# Designing an antibody Fv against thymidylate kinase

The target was thymidylate kinase (dtmk-1) from Caenorhabditis elegans: MATDQKRGLLIVFEGLDRSGKSTQAKRLVESINKKSTESGDASSSPSAVLQAFPDRSSSIGKLIDQYLRKEIDMDEHALHLLFSADRFSKNQMIRDNIAKGIDVICDRYCYSGVAYSLAKGLPEQWVRSSDVGLPKPDAVLFFDVSPEVAAQRGGFGEERLETATIQQKVAAVMPTLRDDAYWKTVNADGDLDSVEKNVFRIYENLDREKPFESLEKI

The starting antibody Fv, numbered sequentially along each chain: VH: QITLKESGPTLVKPTQTLTLTCTVSGFSLSNYGVHWIRQPPGKALEWLGVIYSGGSTDYNAAFMSRLTITKDNSKNQVVLTMNNMDPVDTATYYCARKGYYGWGSYFDYWGQGTLVTVSS VL: DIQMTQSPSSLSASVGDRVTITCKASQDIYDYVAWYQQKPGKAPKLLIYDASNLETGVPDRFSGSGYGTDFTFTISSLQPEDIATYFCQQYDNYPLTFGQGTKLEIK

All structures and binding effects here are model predictions, and experiments might tell a different story.

Design 1. Light-chain D31E, in CDR-L1, outperformed the starting design in silico by a wide margin. The aspartate had made no lasting contact with the target, whereas the glutamate lay against helical target residue R201 and formed a salt bridge with it. The extra methylene probably let the carboxylate reach the arginine more comfortably. Elsewhere, heavy-chain Y101 gained contact with target V186, and heavy-chain K98 no longer sat near the like charge of target R178. This design became the baseline.

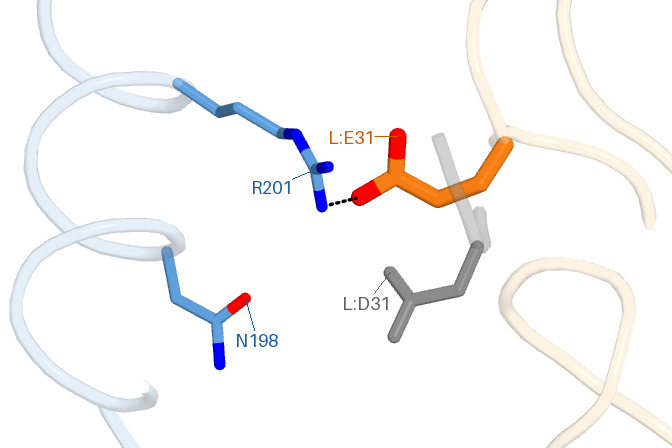
Light-chain D31E beside target N198 and R201, with the old side chain in gray, the new one in orange and target residues in blue. In every panel, a dashed line is a polar contact in that particular model; the text follows the consensus of the predictions, so the two can differ.

Design 2. Heavy-chain N31S (CDR-H1) and G102L (CDR-H3), together with the light-chain reversion E31D, were predicted to be strongly deleterious. The antibody could not be placed reliably on the target, leaving no new contacts to interpret. In the baseline, heavy-chain G102 had formed a backbone-to-backbone hydrogen bond with T185 in a target strand. Leucine may have crowded that close approach, although the blame could not be pinned on any one substitution.

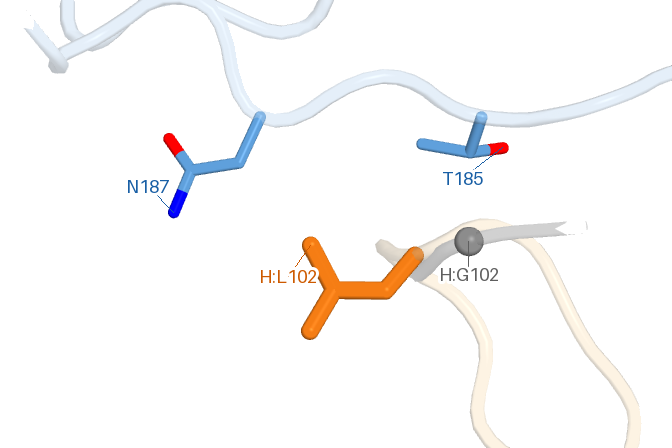
Heavy-chain G102L with target T185 and N187.

Design 3. Combining heavy-chain N31S with light-chain E31D and D50Y (CDR-L2) was expected to reduce affinity sharply. Little changed at the substituted sites: heavy-chain S31 kept the backbone hydrogen bond to target R178, light-chain D31 still touched and paired with target R201, and light-chain position 50 engaged the target with neither side chain. The losses lay elsewhere, suggesting an indirect effect. Heavy-chain S53 lost its hydrogen bond to the backbone of target R178, and heavy-chain Y101 let go of target D144 and V186.

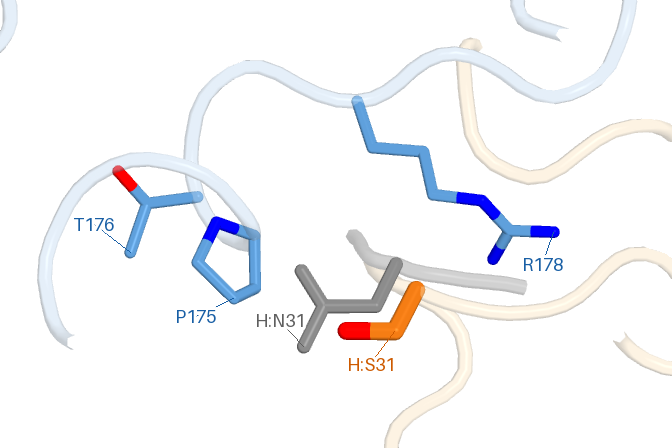
Heavy-chain N31S with target P175, T176 and R178.

Design 4. Heavy-chain N31T paired with light-chain E31D probably underperformed the baseline in silico. Threonine preserved the hydrogen bond to target R178, as might be expected of a bond made through the backbone. The light-chain aspartate kept the salt bridge to target R201 but no longer rested against it, a possible reason for the apparent decline.

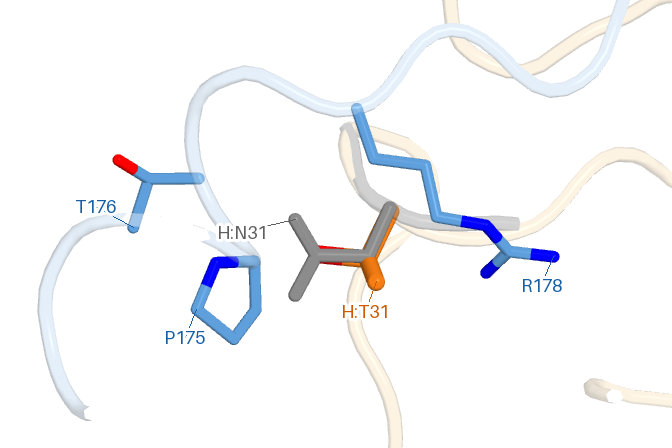
Heavy-chain N31T with target P175, T176 and R178.

Design 5. Light-chain Y30S, in CDR-L1, was predicted to be deleterious. The tyrosine had only grazed target N205, while the serine touched and hydrogen-bonded to target R201. That arginine, however, traded its salt bridge with light-chain E31 for one with light-chain D92. Heavy-chain Y101 also left target V186, and heavy-chain K98 was again close to target R178. The new local contacts apparently did not make up for this rearrangement.

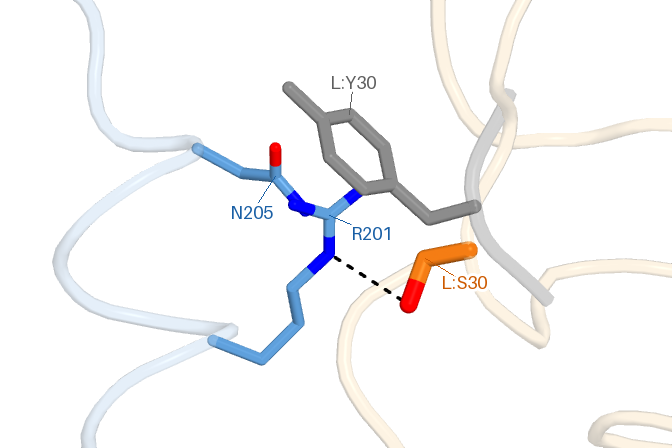
Light-chain Y30S with target R201 and N205.

Design 6. Heavy-chain N31S with light-chain E31D and L96W (CDR-L3) was predicted to be neutral, and the baseline stood. The heavy-chain serine retained the backbone bond to target R178, and the light-chain aspartate kept the salt bridge to target R201 without the packing. Neither leucine nor tryptophan at light-chain position 96 made a persistent target contact. Gains and losses may have cancelled out.

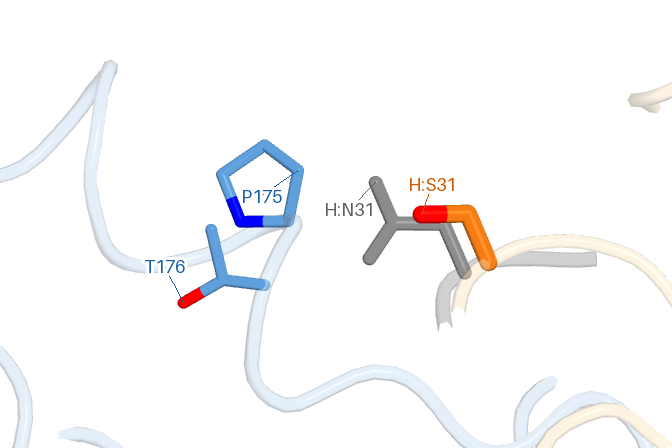
Heavy-chain N31S with target P175 and T176.

Design 7. On its own, heavy-chain N31S was expected to enhance affinity. Where the asparagine had used its backbone to bond with target R178, the serine hydrogen-bonded to the backbone of target P175, which its short hydroxyl side chain seemed well placed to reach. Target R208 also gained packing from light-chain Y30 and a salt bridge with light-chain D92, although heavy-chain Y101 lost its bond to target D144. Companion substitutions had probably masked this benefit earlier. The baseline now carried heavy-chain N31S and light-chain D31E.

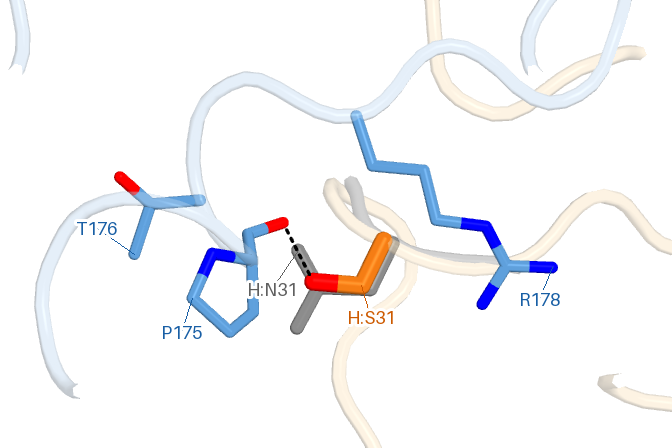
Heavy-chain N31S alongside target P175, T176 and R178.

Design 8. Heavy-chain S30R (CDR-H1) plus light-chain E31D underperformed the new baseline in silico. The serine had brushed target T176 and R178, and the arginine merely skimmed R178, a residue of like charge. Light-chain D31 maintained the contacts with target R201, but heavy-chain W103 lost its backbone bond to target K184 and its contact with target N205, and light-chain Y30 left target R208. Either substitution could have been responsible.

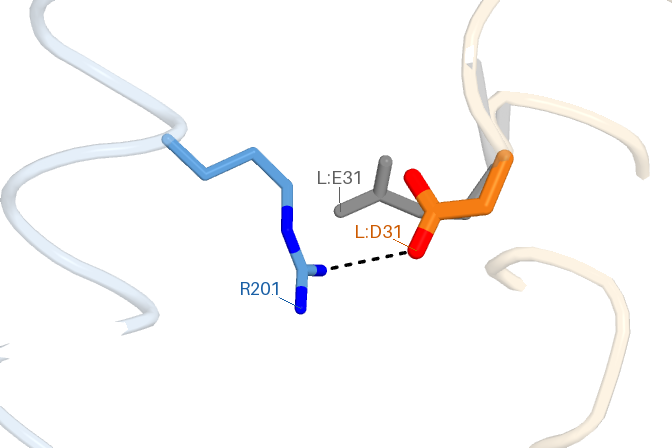
Light-chain E31D with target R201.

Design 9. Light-chain E31D and N53Y (CDR-L2) were together expected to reduce affinity. Light-chain position 53 had no stable target contact before or after, while the aspartate held the salt bridge to target R201 but gave up the packing. Heavy-chain Y101 regained its bond to target D144, yet heavy-chain S31 lost its bond to target P175, so the exchange may have cost more than it returned.

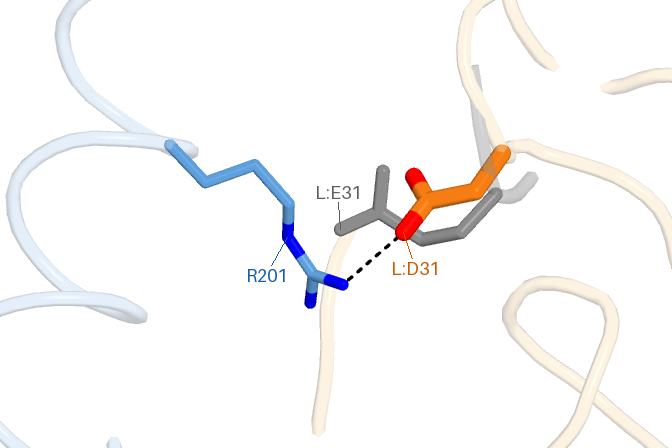
Light-chain E31D beside target R201.

Design 10. For heavy-chain S28T (CDR-H1) with light-chain E31D, the predicted effect was strongly deleterious. Neither site explained it: heavy-chain position 28 remained unengaged, and the aspartate preserved the contacts with target R201. Farther off, heavy-chain S31 lost its bond to target P175, and heavy-chain Y100 lost its contact with target D144 and its backbone bond to target T185, hinting at a shift in how the heavy chain sat.

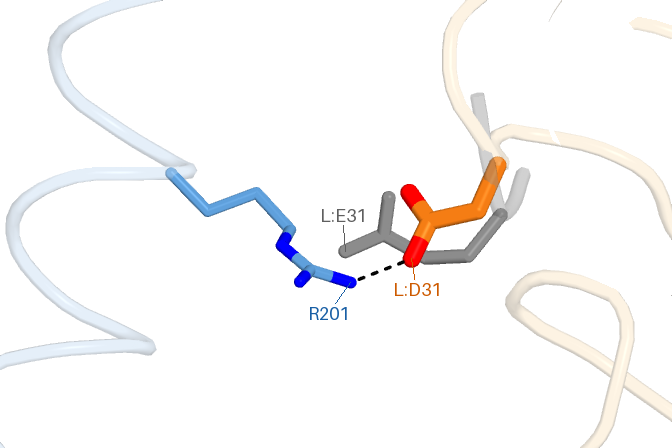
Light-chain E31D and target R201.

Design 11. Heavy-chain S105D (CDR-H3), combined with light-chain Y91H and L96W (both CDR-L3), outperformed the baseline in silico. None of these positions held a consistent target contact before or after, so they may have acted by reshaping the loops. Heavy-chain Y101 took over the hydrogen bond to target D144 from heavy-chain Y100 and settled against that aspartate. Meanwhile, heavy-chain W103 lost its backbone bond to target K184, and light-chain E31 lost its packing against target R201. All three substitutions joined the baseline, with their individual contributions unresolved.

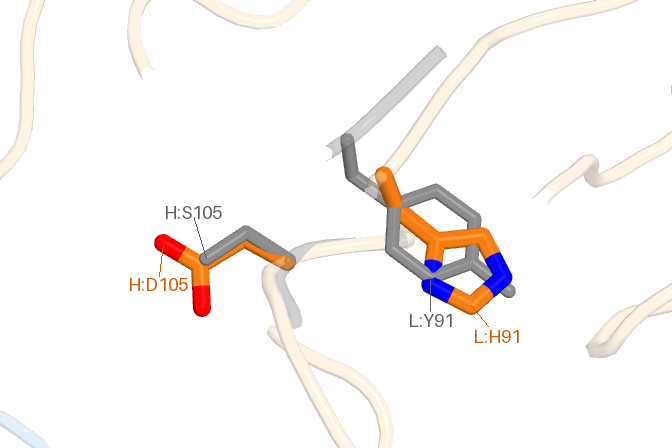
Heavy-chain S105D and light-chain Y91H, with no target residue near enough to be drawn.

Design 12. Light-chain D92N, in CDR-L3, was predicted to be neutral and was not kept. Removing the charge replaced a salt bridge to target R208 with a hydrogen bond to target N205, about a turn away on the same helix. The two polar interactions seemed to be of similar worth.

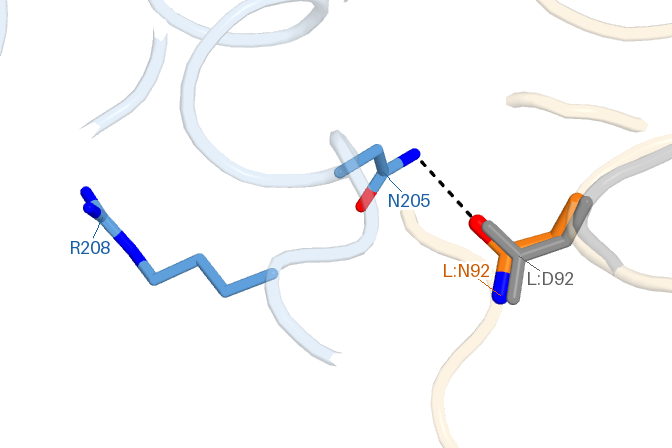
Light-chain D92N with target N205 and R208.

Design 13. Heavy-chain G102N underperformed in silico. The asparagine kept the backbone pairing with target T185 and added a hydrogen bond to target N198. Heavy-chain Y100 and light-chain E31 also recovered the contacts lost in design 11. However, heavy-chain S31 lost a backbone bond to target R178, heavy-chain Y101 stopped packing against target D144, and light-chain framework residue Y67 lost its hydrogen bond to target R201. Making room for a side chain here may have disturbed the wider fit, in keeping with the leucine in design 2.

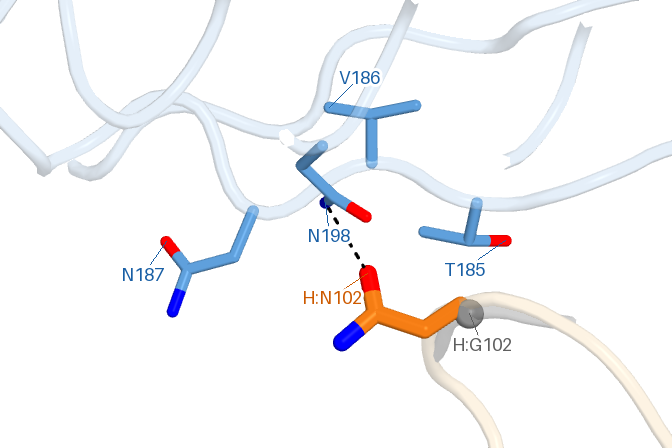
Heavy-chain G102N with target T185, V186, N187 and N198.

Design 14. Light-chain E31D alone was expected to reduce affinity. The salt bridge to target R201 survived, but the hydrogen bond from light-chain Y67 to that arginine disappeared, as did the backbone bond from heavy-chain S31 to target R178. With charge unchanged, the comparison pointed to length: aspartate could reach the arginine, but perhaps only at some cost to the surrounding fit.

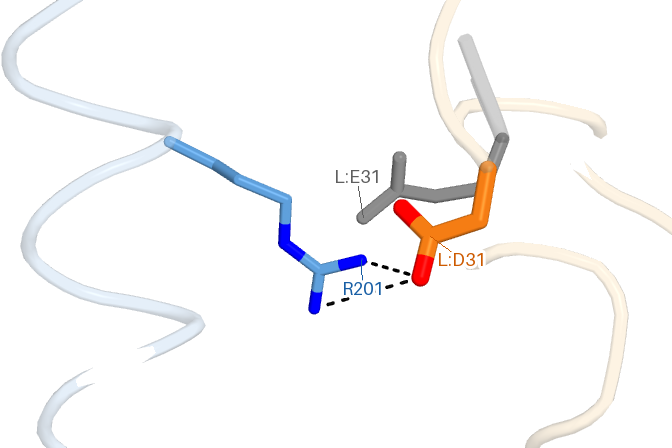
Light-chain E31D next to target R201.

Design 11 was the best overall, far outperforming the start in silico with a confidently predicted interface. It carried heavy-chain N31S and S105D and light-chain D31E, Y91H and L96W: VH: QITLKESGPTLVKPTQTLTLTCTVSGFSLSSYGVHWIRQPPGKALEWLGVIYSGGSTDYNAAFMSRLTITKDNSKNQVVLTMNNMDPVDTATYYCARKGYYGWGDYFDYWGQGTLVTVSS VL: DIQMTQSPSSLSASVGDRVTITCKASQDIYEYVAWYQQKPGKAPKLLIYDASNLETGVPDRFSGSGYGTDFTFTISSLQPEDIATYFCQQHDNYPWTFGQGTKLEIK

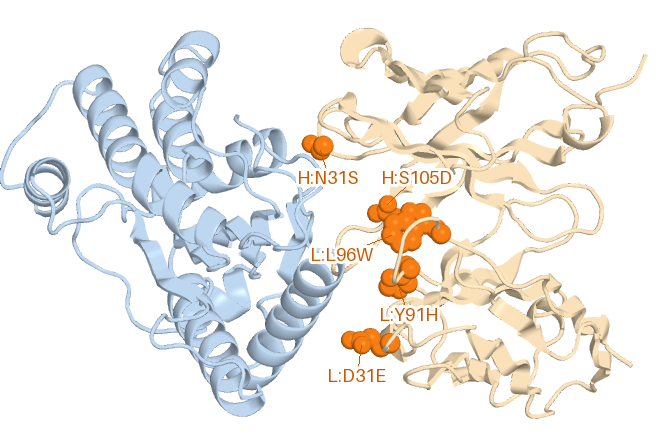
The final complex, with the target in pale blue, the antibody in pale orange and side chains that differ from the start as orange spheres.

Against this target, the predictions favored a heavy chain that made close backbone contacts. Heavy-chain S31, G33, S53 and G54 hydrogen-bonded along target P175 and the R178–D180 loop, with serine preferred to asparagine at position 31. Heavy-chain G102 paired with the target strand at T185, flanked by aromatics: heavy-chain Y100 and Y101 covered target R178, D144 and T185–N187, while heavy-chain W103 lay against target K184, I202, N205 and L206.

In the light chain, the predictions favored glutamate at position 31 facing target R201, surrounded by light-chain Y30, Y32 and Y67. Light-chain position 92 accepted aspartate or asparagine, and light-chain H91 and W96 were favored as a set with heavy-chain D105. The changes they argued against were shortening light-chain E31, shrinking light-chain Y30 to serine and adding a side chain at heavy-chain G102, even when the new residue offered a hydrogen bond of its own.